Scientist: The target is the lysozyme inhibitor LprI-like N-terminal domain-containing protein from Acetobacter okinawensis: MSTGDAAQGVNYAMIACMTHEDTQQDKQLNQAYKATMSRLGPAQKTALRESERAWIKNRSAPCDKKLAGEDGQMAQVDAAGCHLDETINRIIFIENYK

The starting design is a nanobody, numbered sequentially along its chain: QVQLQESGGGLVQAGGSLRLSCKASGITFSLTLFTWYRQAPGKERELVALIFKYSVTLTVDSVKGRFTISRDNVQNTVYLEMNNLKPEDTAVYYCNAVDLDTDKQYWGQGTQVTVSS

Modelled complex:
């Protein structure tokens, strides 16, 4: 990262950090999904599987909207944080699924 | 084995357009950060644009509004759409990939872009 691009460097570092963390949380999501599925009955497994398929399909949409209304790097920072938050919130949902 | 195959470079007049492609294989495309760098003769390699695992992107100010980075997750390909090209955009353009799970970094061979005045 160039020292002459301090403002771009800060935004790059923030986005890279949040994206790296989202990737780690995505691993935890997969683990949480497996663990939860192992304790569910057949009807609950079917429901959670359908919910997870739908969530995967739509996970980016709320966060991508942050890009449509704004130019510049702050919108990209906000979108990256949004993706991380969505992943964390989904982990909580799956872990508490009944 | 990881492979990054760049294409789309060439000679173009100022004001023209080119679309660079970086086709990736042997990596988990969805878990990879892709970056376009460029290096002009006698200069240091510089960041041009990057795209994260979603639609999140960053483009340097010198090419903002003229260059757009994008990805096609079906074809495992990253694009750099270059419009309103200027002689100062003349460089070898490199695709770079970082696997966010392993932090391993990979480079393409580069593709030459030459913009004549």
């Amino acid at each position: 990262m160039s020292t002459g691009d301090a403002a771009q460097g800060v935004n790059y570092a923030m986005i890279a950090c949040m994206t790296h963390e989202d990737t780690q949380q995505d691993k935890q999501l997969n683990q949480a999904y497996k663990a939860t599925m192992s304790r569910l009955g057949p009807a609950q497994k079917t429901a959670l599987r359908e919910s997870e398929r739908a969530w995967i399909k739509n996970r980016s949409a709320p966060c991508d909207k942050k890009l449509a209304g704004e130019d510049g790097q702050m919108a990209q920072v906000d979108a990256a944080g949004c993706h991380l938050d969505e992943t964390i919130n989904r982990i909580i949902f799956i872990e508490n699924y009944k | 084995q990881v492979q990054l195959q760049e294409s789309g470079g060439g000679l173009v007049q100022a004001g023209g357009s080119l679309r660079l492609s970086c086709k990736a294989s042997g990596i988990t495309f969805s878990l990879t950060l892709f970056t376009w760098y460029r290096q002009a003769p006698g200069k240091e390699r510089e960041l041009v644009a990057l795209i994260f695992k979603y639609s999140v992107t960053l483009t340097v100010d010198s090419v903002k509004g003229r260059f757009t980075i994008s990805r096609d997750n079906v074809q495992n390909t990253v694009y750099l759409e270059m419009n309103n090209l200027k002689p100062e955009d003349t460089a070898v353009y490199y695709c770079n990939a970082v696997d966010l799970d392993t932090d391993k970094q990979y480079w393409g061979q580069g593709t030459q872009v030459t913009v004549s005045s």

How does it sit on the target?

Colleague: The prediction finds no reliable placement for it. All structures and effects here are computed, not measured, and each effect comes from comparing predicted interfaces. Every design is judged against the template, meaning the best design so far.

Scientist: What do Y54K and L58F do in the nanobody's CDR2?

Colleague: Their predicted effect is negative. One trades an aromatic ring for a flexible positive charge, and the other enlarges a hydrophobic side chain. With neither design reliably placed, contacts can't explain the loss.

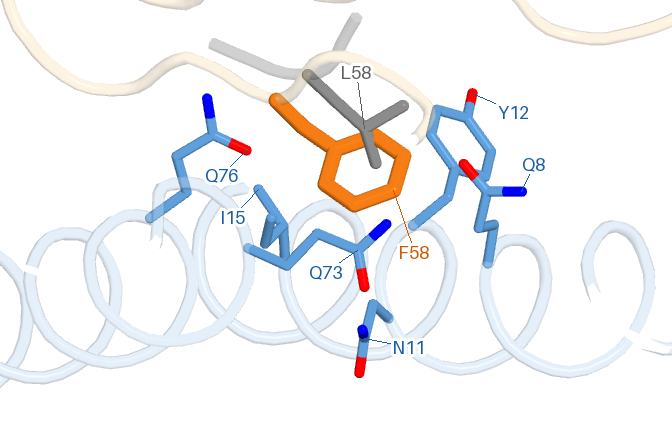
L58F near target N11, Y12, I15 and Q73, with the old side chain gray, the new one orange and target residues blue. Here and below, any dashes link polar atoms that lie close in one sampled model; the text goes by what most predictions agree on, which may be fewer bonds.

Scientist: And L50K with F52Y, also in CDR2?

Colleague: The predicted effect is negative here too. Both make the loop more polar, adding a charge and a hydroxyl, but there is still no settled interface to interpret.

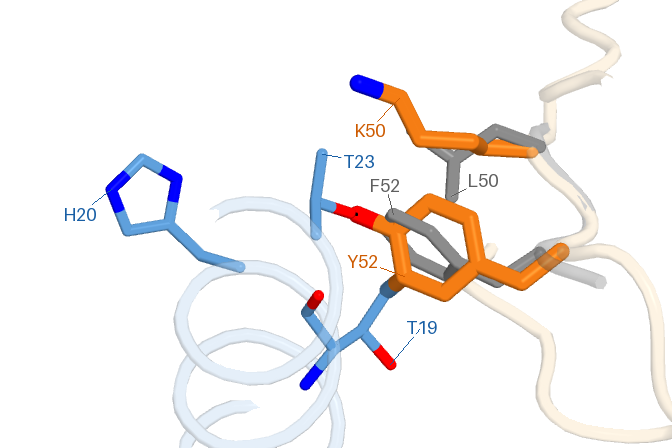
F52Y and L50K near target T19, H20 and T23, with the old binder laid onto the new pose.

Scientist: What about L50W, together with D103M in CDR3?

Colleague: That pair has a negative predicted effect. It adds a large ring and removes a negative charge, and the nanobody's position remains uncertain.

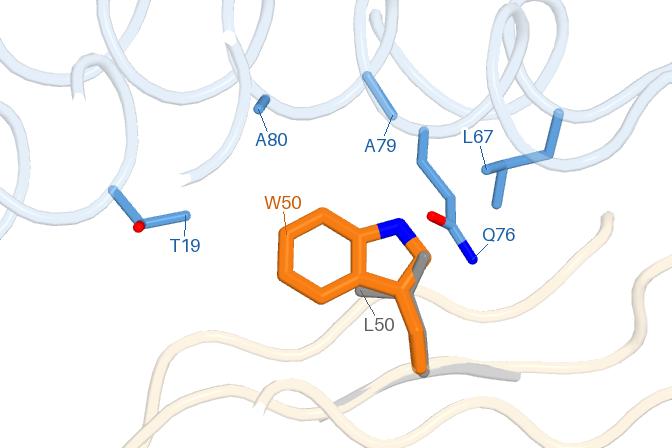
L50W near target T19, Q76, A79 and A80, with the old binder laid onto the new pose.

Scientist: How do Y54W and T59M fare in CDR2?

Colleague: The predicted effect is neutral. Position 54 stays aromatic and 59 becomes longer and greasier, without producing a dependable pose. The starting design remains the template.

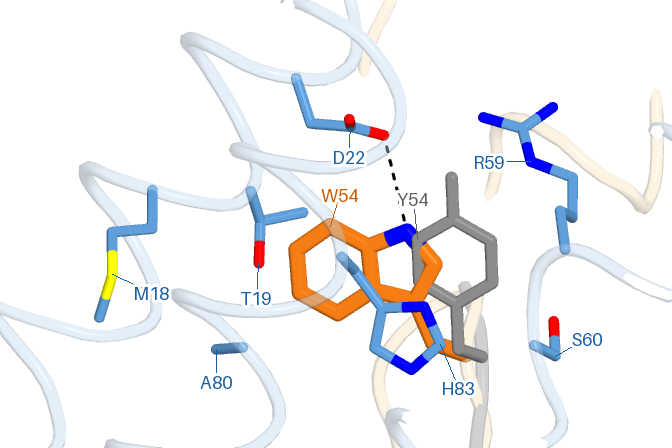
Y54W near target D22, R59 and H83.

Scientist: Take L31Q in CDR1 and S55I in CDR2.

Colleague: Together they give a negative predicted effect. One site turns polar and the other hydrophobic, and without a trustworthy pose I can't say which matters.

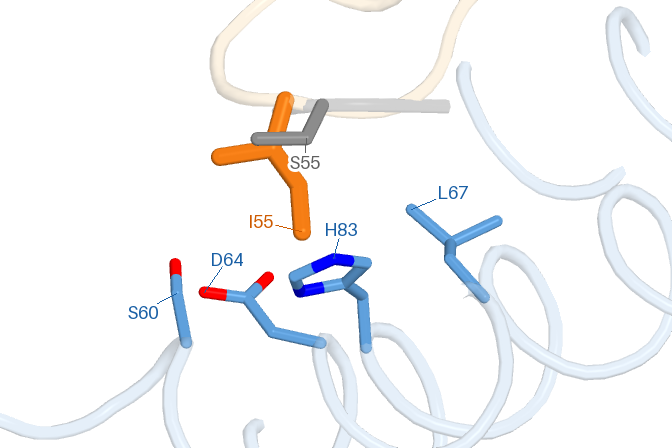
S55I near target S60, D64, L67 and H83.

Scientist: What happens with T28I in CDR1 and V56I in CDR2?

Colleague: The predicted effect is positive, and this becomes the template. The nanobody now has a defined pose, with I56 resting against target A79 and A80. Alanines leave a shallow nonpolar surface on a helix, which a longer branched side chain may cover well. I28 makes no consistent contact, though an indirect contribution is possible.

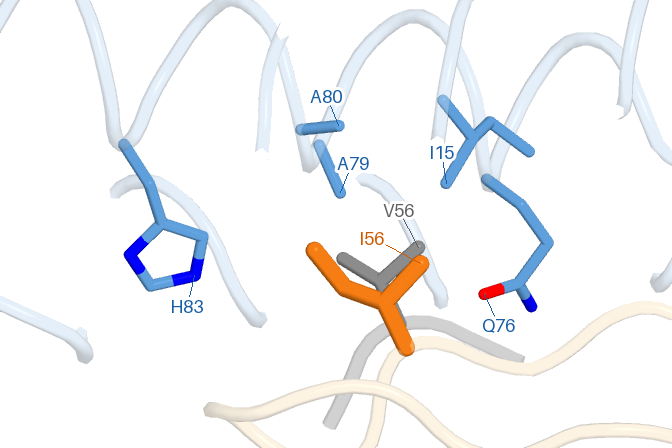
V56I near target I15, Q76, A79 and A80.

Scientist: On that template, what about T57L and L58Y in CDR2?

Colleague: Strongly negative is the predicted effect, and the pose is no longer reliable. In the template, T57 forms a backbone hydrogen bond with target Q76, while L58 nestles against target N11, Y12 and Q73. Tyrosine may be too large there, or leucine at 57 may disturb the backbone, since threonine favors extended strands.

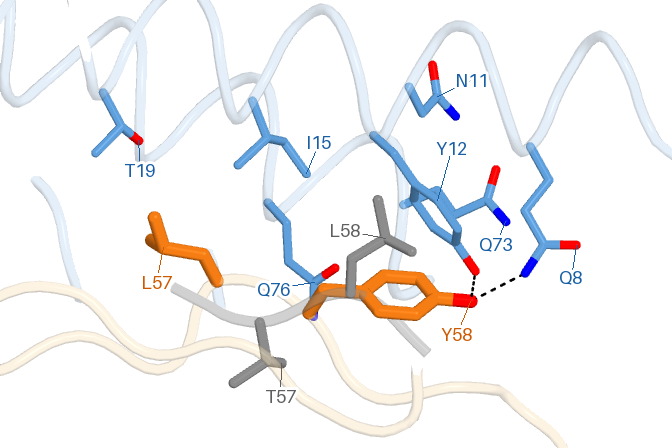
L58Y and T57L near target N11, Y12, Q73 and Q76.

Scientist: And F52V in CDR2 with D101E in CDR3?

Colleague: They have a positive predicted effect, and both carry forward. F52 lies against target I15, A16 and T19, whereas V52 keeps only I15 and T19. E101 gives up the salt bridge from D101 to target K27 and only grazes that area.

Nanobody K53 also loses a salt bridge to target D26, and D61 a hydrogen bond to target Q8. In exchange, nanobody L33 reaches target A16 and L100 reaches target H20. Perhaps removing the ring lets neighboring loops settle onto the helix.

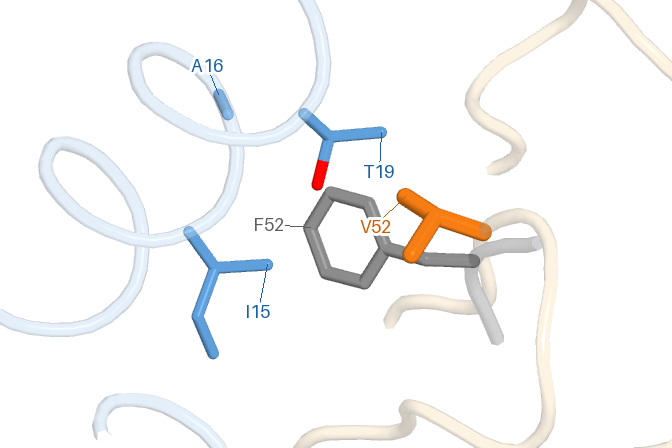
F52V near target I15, A16 and T19.

Scientist: What if both I56V and E101D restore the starting residues?

Colleague: The predicted effect is neutral, so the template stays. V56 covers target I15, A79 and A80 as I56 does, and adds Q76. D101 regains its salt bridge to target K27, and a few neighboring contacts shift. Unless the changes cancel, neither that bridge nor the extra carbon at 56 seems decisive in this setting.

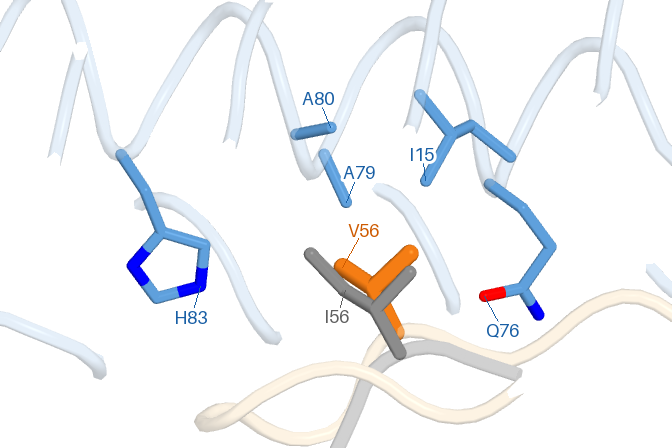
I56V near target I15, Q76, A79 and A80.

Scientist: How about T35I in CDR1 with L100R in CDR3?

Colleague: This design shows a large negative predicted effect and loses its clear placement. In the template, T35 just brushes target Y12, while L100 lies across target T19, H20 and T23 and makes a backbone hydrogen bond with Q24. Arginine may bring a charge where nonpolar cover is preferred, though isoleucine at 35 could also contribute.

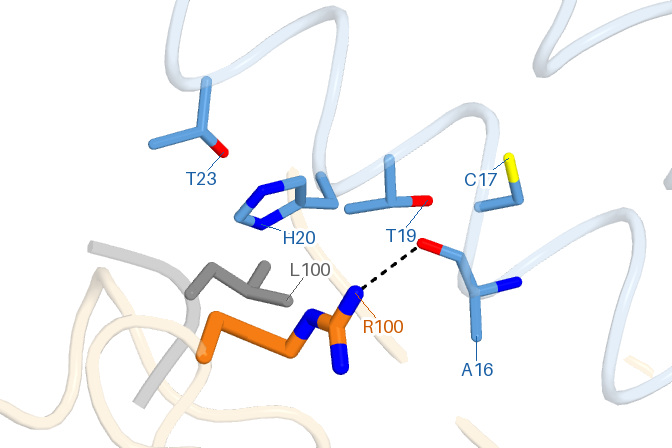
L100R near target A16, T19, H20 and T23.

Scientist: What do T57H and L58T do?

Colleague: Their predicted effect is strongly negative, with no dependable pose left. The template has the backbone bond from T57 to target Q76, and L58 against target N11, I15 and Q73. A short, polar threonine probably fills leucine's place poorly. However, both designs that change 57 also change 58, so I can't separate them.

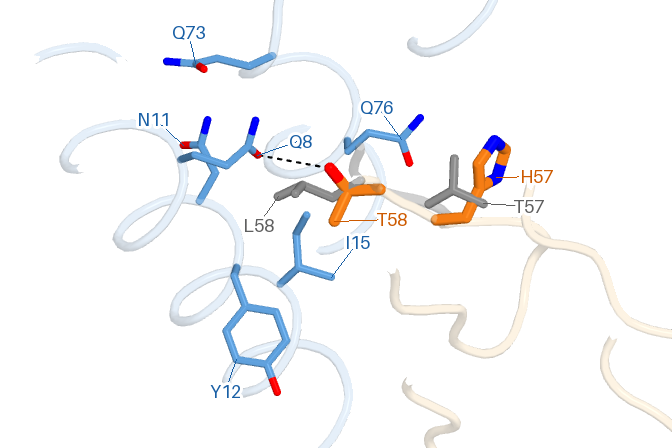
L58T and T57H near target N11, Y12, I15 and Q76.

Scientist: And Y54L with T59E?

Colleague: A large negative effect is predicted, and the placement becomes uncertain. Y54 hydrogen-bonds to target D22 and leans on D22 and H83, while T59 has a backbone hydrogen bond with target Q73. Leucine offers neither tyrosine's hydroxyl nor its flat ring. Glutamate could keep a backbone bond, but its charge may be unwelcome.

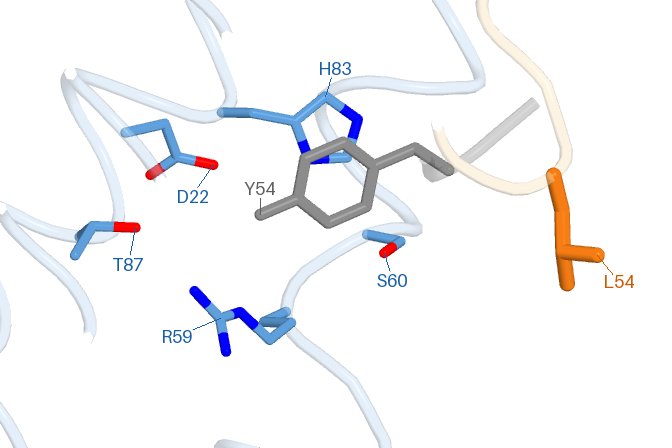
Y54L near target D22, R59 and H83.

Scientist: What comes of V52N and E101S?

Colleague: The predicted effect is strongly positive, making this the template. V52 only packs against target I15 and T19. N52 leaves I15 but both touches and hydrogen-bonds to T19, and a small amide is a natural partner for a threonine hydroxyl. S101, like E101, hardly meets target K27. Nanobody I56 also gains contact with target Q76, and D61 with target Q8. The new hydrogen bond is a plausible cause, but shedding the glutamate may help too.

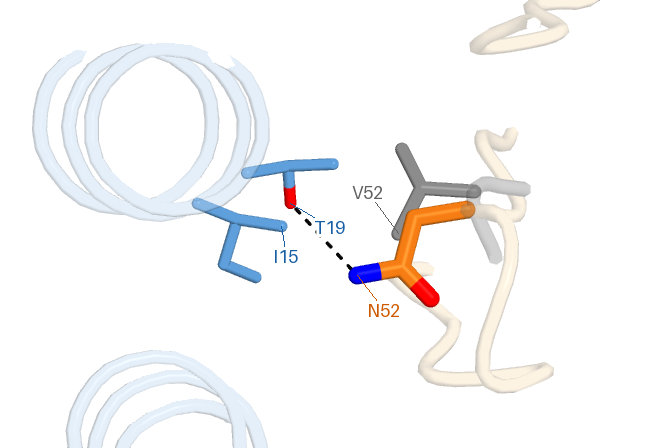
V52N near target I15 and T19.

Scientist: What about I56V combined with L100D?

Colleague: For that pair the predicted effect is strongly negative. V56 touches the same target residues as I56. D100 keeps target H20, T23 and the backbone bond with Q24, and adds a hydrogen bond to H20, but loses T19. Since I56V appears earlier in a neutral design, I suspect the aspartate. Stripping water from a charged group may cost more than a hydrogen bond repays.

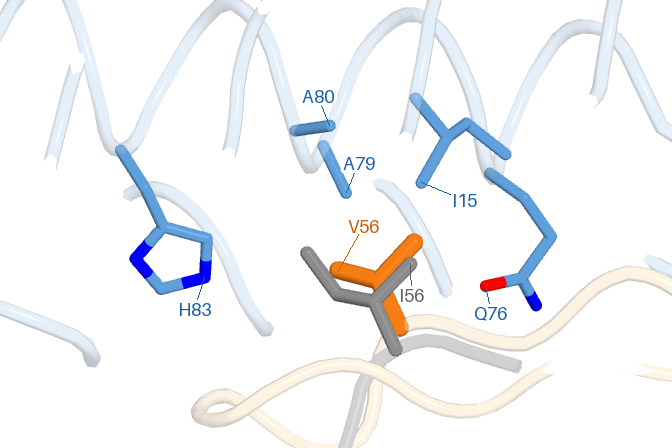
I56V near target I15, Q76, A79 and A80.

Scientist: How do T35V and Y54H compare?

Colleague: Their predicted effect is negative. V35 meets target Y12 more fully than T35 does. H54 retains the hydrogen bond to target D22 and the contact with H83, but loses tyrosine's packing on D22 and its hydrogen bond to target R59. Histidine may be too short to link both charged residues, although valine can't be cleared.

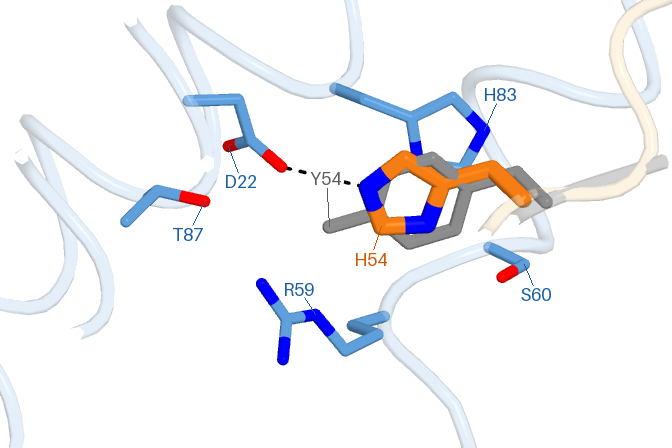
Y54H near target D22, R59 and H83.

Scientist: And L50F with D103N?

Colleague: The predicted effect is negative, by a wide margin. L50 sits against target Y12 and I15, but F50 finds no stable contact. N103 loses aspartate's hydrogen bond to target H20. Nanobody I56 also leaves target I15, and T59 and D61 lose backbone bonds to target Q73 and Q8. The ring may push the surfaces apart, and a neutral amide may suit the histidine less well.

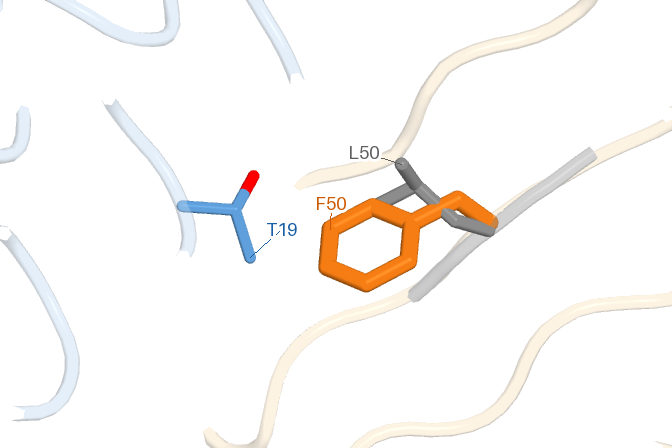
L50F near target T19, with the old binder laid onto the new pose.

Scientist: What do L50V and L100F give?

Colleague: A positive predicted effect, so both enter the template. V50 keeps target Y12 but releases I15, as does nanobody I56. F100 preserves leucine's contacts with target T19, H20 and T23, and the backbone bond with Q24. The contacts alone don't explain the gain. A broad ring may cover the helix better, or a smaller residue at 50 may ease crowding.

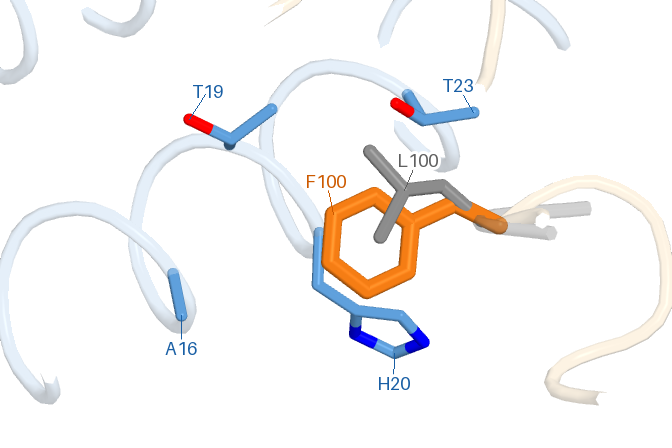
L100F near target T19, H20 and T23.

Scientist: Which design is best overall?

Colleague: That last one, carrying T28I, L50V, F52N, V56I, L100F and D101S relative to the start: QVQLQESGGGLVQAGGSLRLSCKASGIIFSLTLFTWYRQAPGKERELVAVINKYSITLTVDSVKGRFTISRDNVQNTVYLEMNNLKPEDTAVYYCNAVDFSTDKQYWGQGTQVTVSS

Its predicted interface is confident and far better than the starting one, though whether it really binds is unknown.

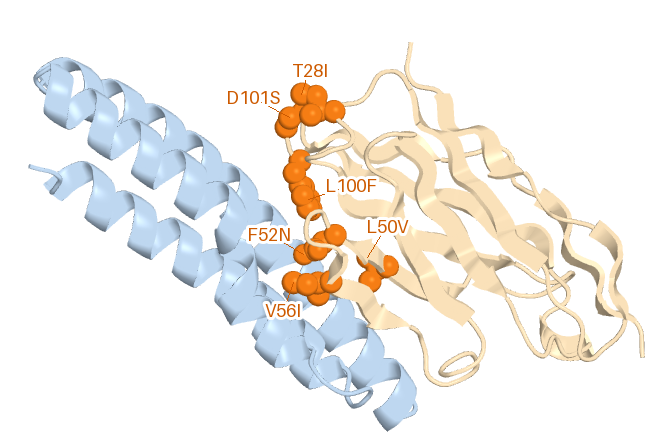
The final complex, with the target pale blue, the binder pale orange and side chains that differ from the start as orange spheres.

Scientist: So what does this target want from a binder?

Colleague: The predictions favor covering its mostly helical face with CDR2, supported by CDR3. Nanobody L33 meets target A16, while T35, V50 and framework L47 gather around target Y12. Modest aliphatic side chains suit 50, 56 and 58, with 56 over target A79 and A80, and leucine at 58 against target N11, Y12, I15 and Q73. Position 100 favors phenylalanine or leucine across target T19, H20 and T23.

The favored polar partners are asparagine at 52 for target T19, lysine at 53 for D22 and T23, tyrosine at 54 for D22 and R59, and aspartate at 103 for H20. Backbone bonds from nanobody 57, 59 and 61 hold target Q76, Q73 and Q8. Position 101 does well as serine, without a salt bridge.

The predictions argue against a charge at 100, a ring or lysine at 50, and replacing L58, D103 or T35, or exchanging Y54 for something smaller or charged. Because every mutation comes paired with another, these preferences remain inferences.